# Antibody recognition of holo-[acyl-carrier-protein] synthase

The target is holo-[acyl-carrier-protein] synthase from Cellvibrionales: MIIAIGTDIVEIARIAKVLERQAGRFLERILCPSELQQYASRGNPVAFVATRFAAKEAIAKALGTGIGHGVSFQDMQISNDDRGAPHVQLSGGAAQVLHSLGGQRVLLSLADERDYAIAYAMLSE

Starting Fv (chains numbered sequentially; H: marks heavy-chain residues, L: light-chain residues, and no prefix the target's): VH: EVQLVQSGAEVKKPGESLKISCKGSGYTFSLRSIGWVRQMPGKGLEWMGIILLSDSDIRYSPSFQGQVTISADKSITTAYLQWSSLKASDTAMYYCARDIYTKYDEEEMLWGQGTLVTVSS VL: DIVMTQTPLSSPVTLGQPASISCRSSQSLDEDLNFRPLSWLQQRPGQPPRLLIYEISNRASGVPDRFSGSGAGTDFTLKISRVEAEDVGVYYCMQTYEDLGTFGGGTKVEIK

All structures and effects described here come from comparing computed models, not from measurement.

## Trial 1: H:Thr102→Tyr + H:Asp105→Tyr + L:Asp99→Ser

H:Thr102→Tyr + H:Asp105→Tyr + L:Asp99→Ser is favored by the calculation and replaces the starting design as the incumbent. H:Tyr102 still lies against Arg29 but now hydrogen-bonds to it, while its backbone bonds to Ser72. H:Tyr105 only grazes Gln96. L:Ser99 gives up aspartate's hydrogen bonds to the Ala23–Arg25 backbone and gains a main-chain bond with Arg21. This trial alone cannot apportion the credit.

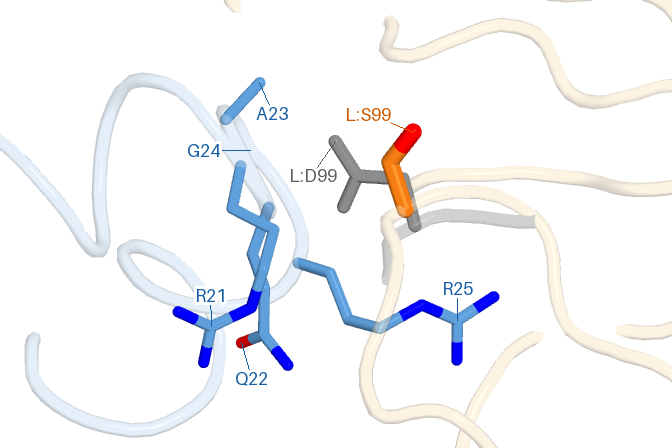
L:Asp99→Ser beside Arg21–Arg25, with the old side chain gray, the new one orange and target residues blue. Here and below, any dashes link polar atoms that lie close in one sampled model; the text counts only contacts that most of the models share.

## Trial 2: L:Glu31→Ala + L:Thr96→Phe

With L:Glu31→Ala + L:Thr96→Phe, computed binding goes down sharply. Alanine cannot keep glutamate's salt bridge to Arg21, and neighboring L:Asp32 loses its backbone bond to Arg14. Phenylalanine retains threonine's contacts with Gln22 and Arg25, so the missing charge is the more visible suspect, although added bulk may contribute.

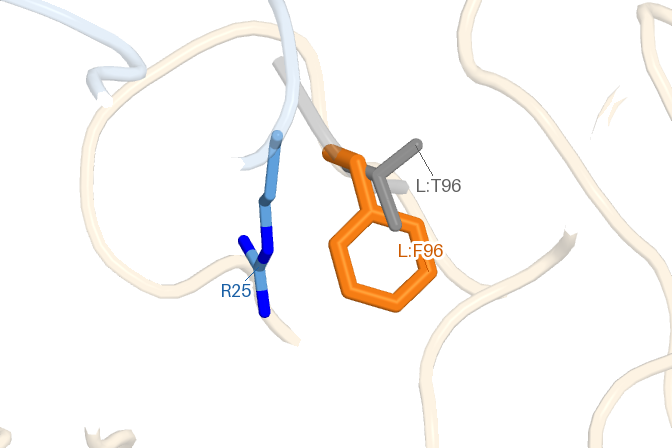
L:Thr96→Phe beside Arg25.

## Trial 3: L:Ser99→Asp

The reversion L:Ser99→Asp scores below the incumbent. Aspartate recovers its bonds to the Ala23–Arg25 backbone, but the antibody shifts and H:Tyr102 loses its hydrogen bonds to Arg29 and Ser72. A local gain apparently comes at another loop's expense.

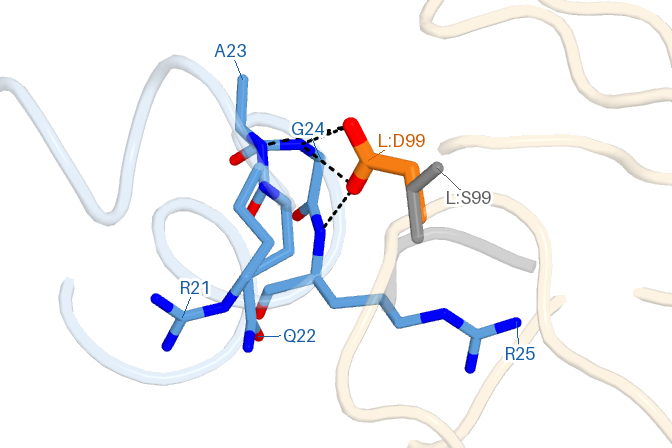
L:Ser99→Asp alongside Arg21–Arg25.

## Trial 4: L:Phe35→Met

L:Phe35→Met comes out ahead in the prediction and is carried forward. Phenylalanine touches Phe26, Arg29, Ile30, Phe53 and Phe73, whereas methionine keeps only Phe26 and Arg29. The H:Tyr102 hydrogen bond to Arg29 also disappears. A flexible chain may fit this largely hydrophobic patch more comfortably than a ring, but the contacts do not explain the gain.

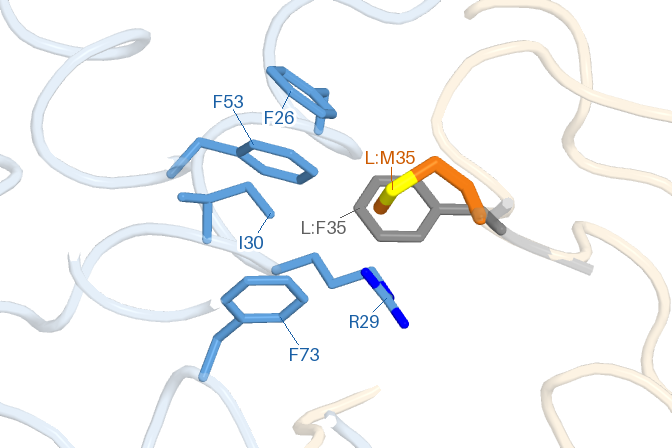
L:Phe35→Met among Phe26, Arg29, Ile30, Phe53 and Phe73.

## Trial 5: H:Leu31→Phe

The calculation disfavors H:Leu31→Phe. The ring keeps leucine's contacts with Leu36 and Gln37 but loses Pro33. Elsewhere, the salt bridge from H:Arg32 to Glu28 breaks, and H:Tyr101 and H:Lys103 leave Gln74, suggesting that the cost extends beyond the mutated site.

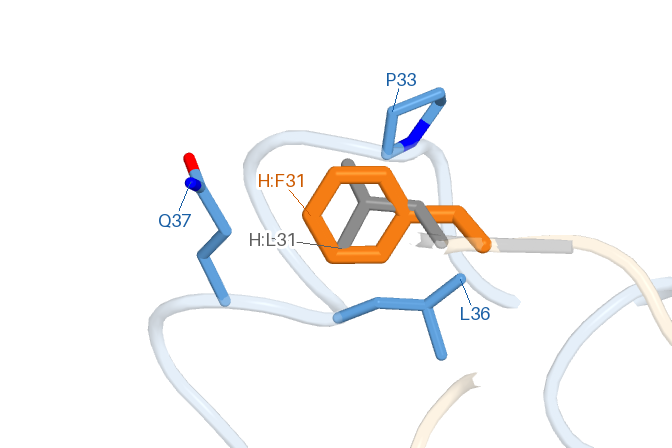
H:Leu31→Phe near Pro33, Leu36 and Gln37.

## Trial 6: L:Glu55→Gln + L:Tyr97→Asp

L:Glu55→Gln + L:Tyr97→Asp scores far below the incumbent. Beforehand, L:Glu55 forms a salt bridge with Arg29, while L:Tyr97 rests on Arg21 and bonds through its backbone to Arg21 and Gln22. The variant cannot be placed reliably on the target, so its contacts are unknown. Losing the charge, the ring or both could be responsible.

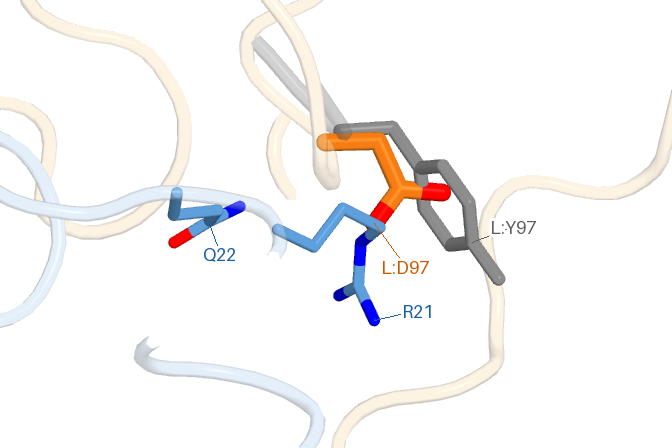
L:Tyr97→Asp near Arg21 and Gln22, with the variant superimposed on the incumbent's pose.

## Trial 7: H:Lys103→Pro + H:Tyr104→Ser

H:Lys103→Pro + H:Tyr104→Ser comes out behind in the prediction. Lysine touches Gln74 and hydrogen-bonds to Ser91, whereas proline makes no lasting contact. Position 104 trades Gly70 for Gln74. Proline may also restrict the loop's shape, though the mutations are not separated here.

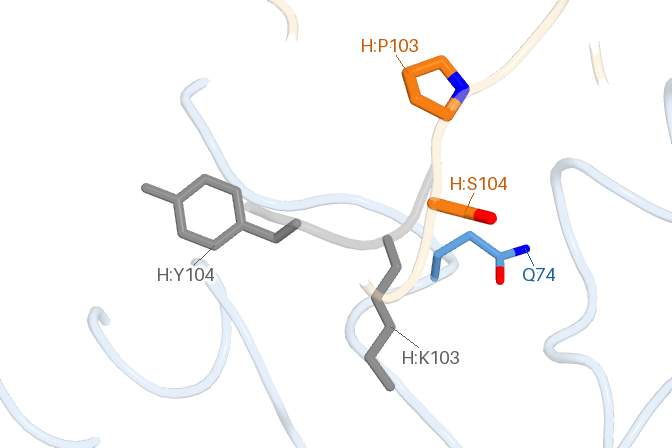
H:Lys103→Pro + H:Tyr104→Ser near Gln74, with the old binder overlaid on the new pose.

## Trial 8: H:Leu31→Tyr + H:Tyr104→Ser

Computed binding goes up with H:Leu31→Tyr + H:Tyr104→Ser, and both mutations join the incumbent. Where H:Tyr104 leaned on Gly70, serine hydrogen-bonds to Asp75 through both side chain and backbone, and to the backbone of Gly93. H:Lys103, retained this time, also reaches Asp75. H:Tyr31 touches Leu36 and Gln37, just as the disfavored phenylalanine does. Serine's polar network is thus the likelier source of the gain, although no variant isolates it.

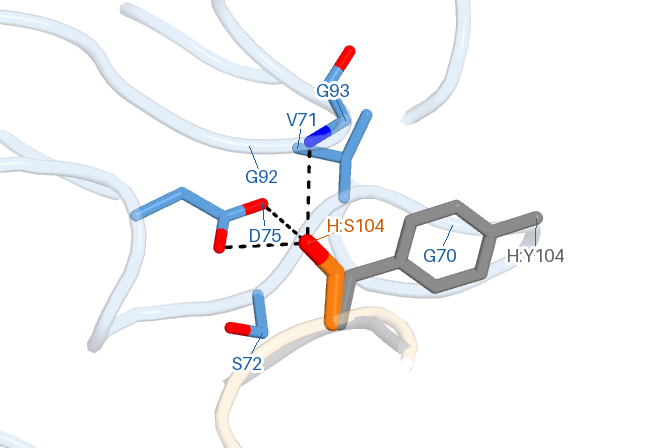
H:Tyr104→Ser amid Gly70–Ser72, Asp75, Gly92 and Gly93.

## Trial 9: H:Ser104→Asn + L:Asp30→Pro + L:Ser99→Asp

H:Ser104→Asn + L:Asp30→Pro + L:Ser99→Asp is disfavored by the calculation. The longer asparagine keeps none of serine's bonds to Asp75 and Gly93. Neither L:Asp30 nor its replacement steadily engages the target, and L:Asp99 lacks serine's packing against Gln22. H:Tyr102 again loses Ser72, leaving several plausible causes.

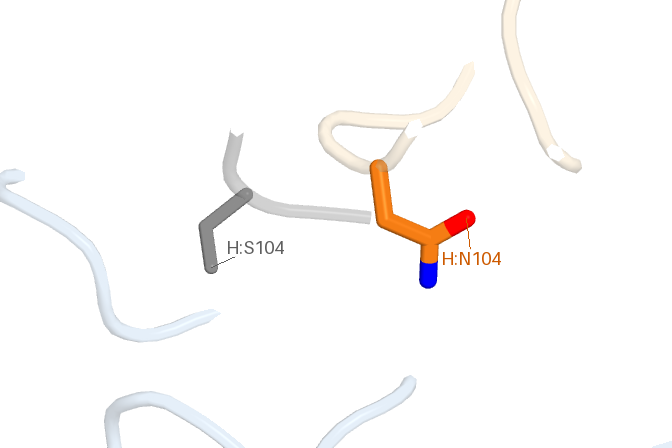
H:Ser104→Asn, with the old binder overlaid on the new pose and no target residue near enough to draw.

## Trial 10: L:Ser99→Asp

Made alone in the present incumbent, L:Ser99→Asp comes out far behind in the prediction. The bonds to the Ala23–Arg25 backbone return, but H:Tyr102 releases Ser72 and H:Lys103 leaves Gln74 and Asp75. As in trial 3, aspartate here seems to conflict with the seating of CDR-H3.

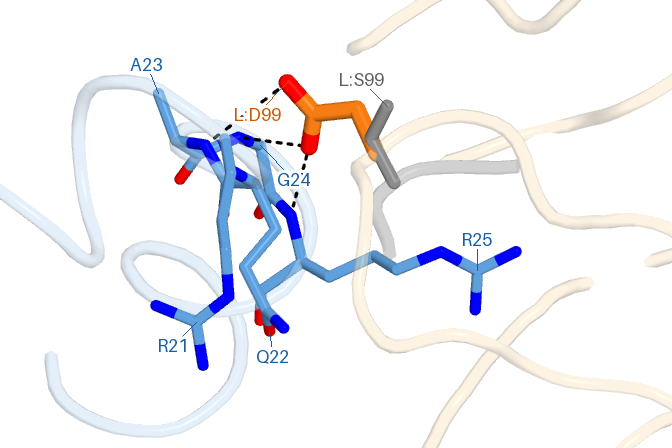
L:Ser99→Asp next to Arg21–Arg25.

## Trial 11: H:Ser33→Arg

H:Ser33→Arg sends computed binding steeply down. Serine hydrogen-bonds to Glu28 through its hydroxyl and backbone. Arginine forms a salt bridge with Glu28 and reaches Ala23, but brings its positive charge close to Arg25. The antibody moves, losing contacts with Gly24 and Ser72. Repulsion and bulk probably outweigh the new ion pair.

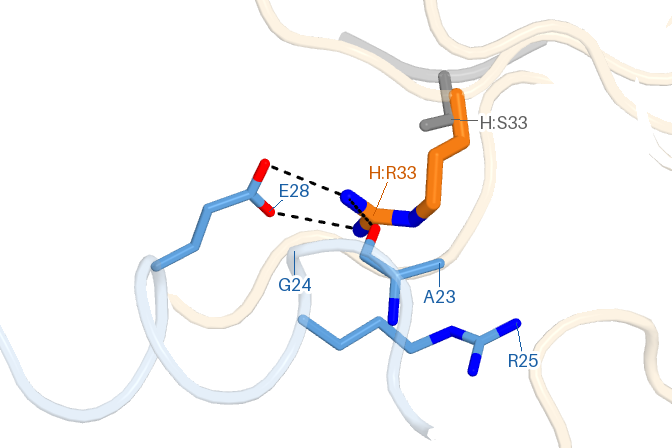
H:Ser33→Arg near Ala23–Arg25 and Glu28, with the old binder overlaid on the new pose.

## Trial 12: H:Tyr31→Val + H:Lys103→Thr + L:Glu98→Gln

The calculation strongly disfavors H:Tyr31→Val + H:Lys103→Thr + L:Glu98→Gln. Valine exchanges Gln37 for Pro33. Threonine touches Ser72 and Gln74 but lacks lysine's reach to Asp75 and Ser91, and its neighbors lose their backbone bonds to Ser72 and Asp75. L:Gln98 swaps packing against Arg21 for a backbone bond to Arg25. A loosened CDR-H3 is a reasonable explanation, but no single mutation can be blamed.

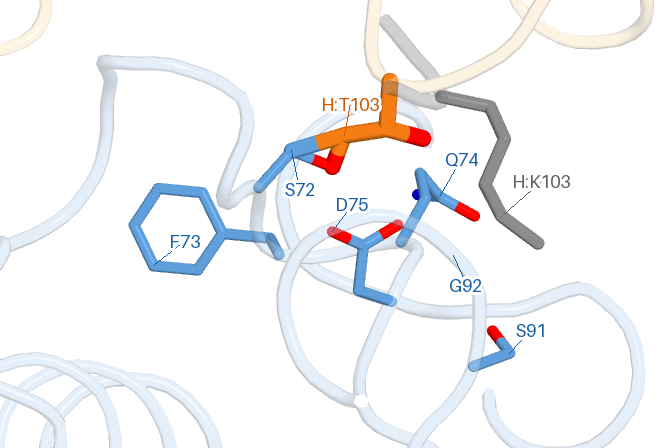
H:Lys103→Thr beside Ser72–Asp75, Ser91 and Gly92.

## Trial 13: L:Thr96→Gly

L:Thr96→Gly scores far below the incumbent. The backbone bond to Gln22 survives, but glycine has no side chain to support Arg25. H:Ile50 and H:Tyr101 now touch that arginine, while H:Tyr102 loses Ser72 and H:Lys103 loses Gln74 and Asp75. Threonine may therefore help organize the surrounding loops.

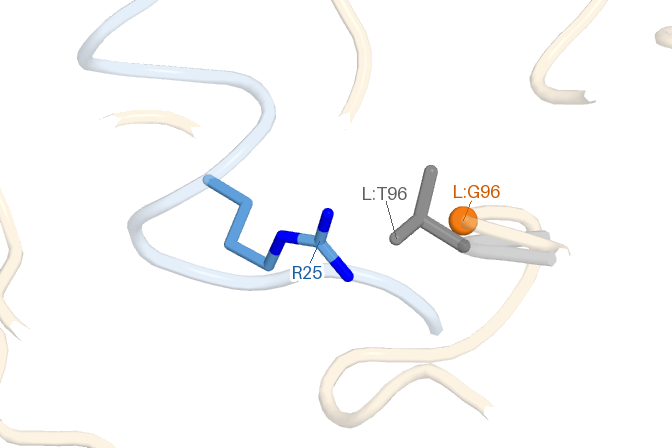
L:Thr96→Gly beside Arg25.

## Trial 14: H:Asp99→Trp + H:Ser104→Thr

H:Asp99→Trp + H:Ser104→Thr comes out about level in the prediction and is not adopted. Tryptophan still lies against Arg25, giving up aspartate's salt bridge but also removing a negative charge near Glu28. Threonine keeps the backbone bond to Asp75 and the bond to Gly93, loses the side-chain bond to Asp75, and adds packing against Gly70 and Gly93. Gains and losses may cancel.

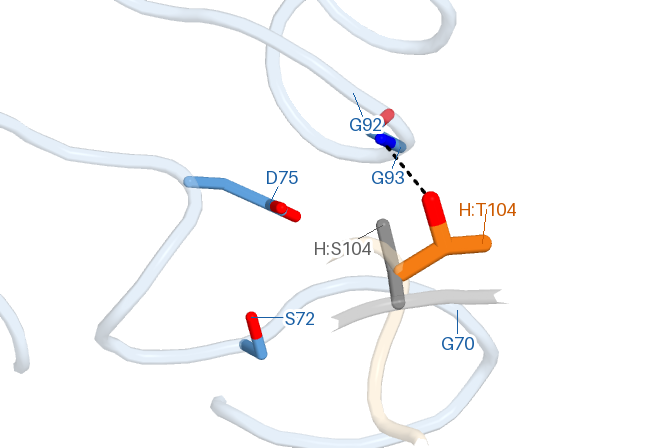
H:Ser104→Thr among Gly70, Ser72, Asp75, Gly92 and Gly93.

## The final design and the target's preferences

The best design is that of trial 8, whose predicted binding is far above that of the start. It carries H:Leu31→Tyr + H:Thr102→Tyr + H:Tyr104→Ser + H:Asp105→Tyr + L:Phe35→Met + L:Asp99→Ser.

Final sequence: VH: EVQLVQSGAEVKKPGESLKISCKGSGYTFSYRSIGWVRQMPGKGLEWMGIILLSDSDIRYSPSFQGQVTISADKSITTAYLQWSSLKASDTAMYYCARDIYYKSYEEEMLWGQGTLVTVSS VL: DIVMTQTPLSSPVTLGQPASISCRSSQSLDEDLNMRPLSWLQQRPGQPPRLLIYEISNRASGVPDRFSGSGAGTDFTLKISRVEAEDVGVYYCMQTYESLGTFGGGTKVEIK

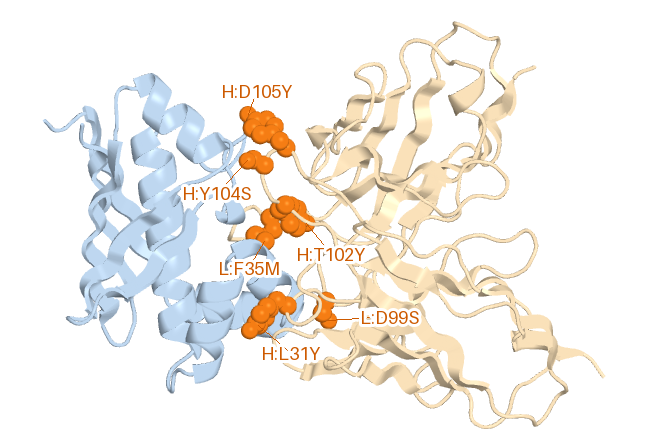
The final complex, with the target pale blue, the binder pale orange and side chains that differ from the start as orange spheres.

Along the target's arginine-rich stretch, the predictions favor designs that keep acidic partners, L:Glu31 for Arg21 and L:Glu55 for Arg29, together with L:Tyr97 against Arg21, although these are changed only in combination. They favor compact hydroxyl side chains at L:Thr96, L:Ser99 and H:Ser33, facing Arg25, Gln22 and Glu28, respectively. At the hydrophobic patch around Phe26, flexible L:Met35 is preferred to phenylalanine.

In CDR-H3, the favored arrangement bonds the H:Tyr102 backbone to Ser72, extends H:Lys103 to Ser91, and places a small hydroxyl residue, H:Ser104, by Asp75 and Gly93.

The predictions argue against arginine replacing H:Ser33, phenylalanine replacing H:Leu31, glycine replacing L:Thr96 and aspartate replacing L:Ser99. More generally, they disfavor extra local bonds that come at the cost of CDR-H3's contacts with Ser72–Asp75.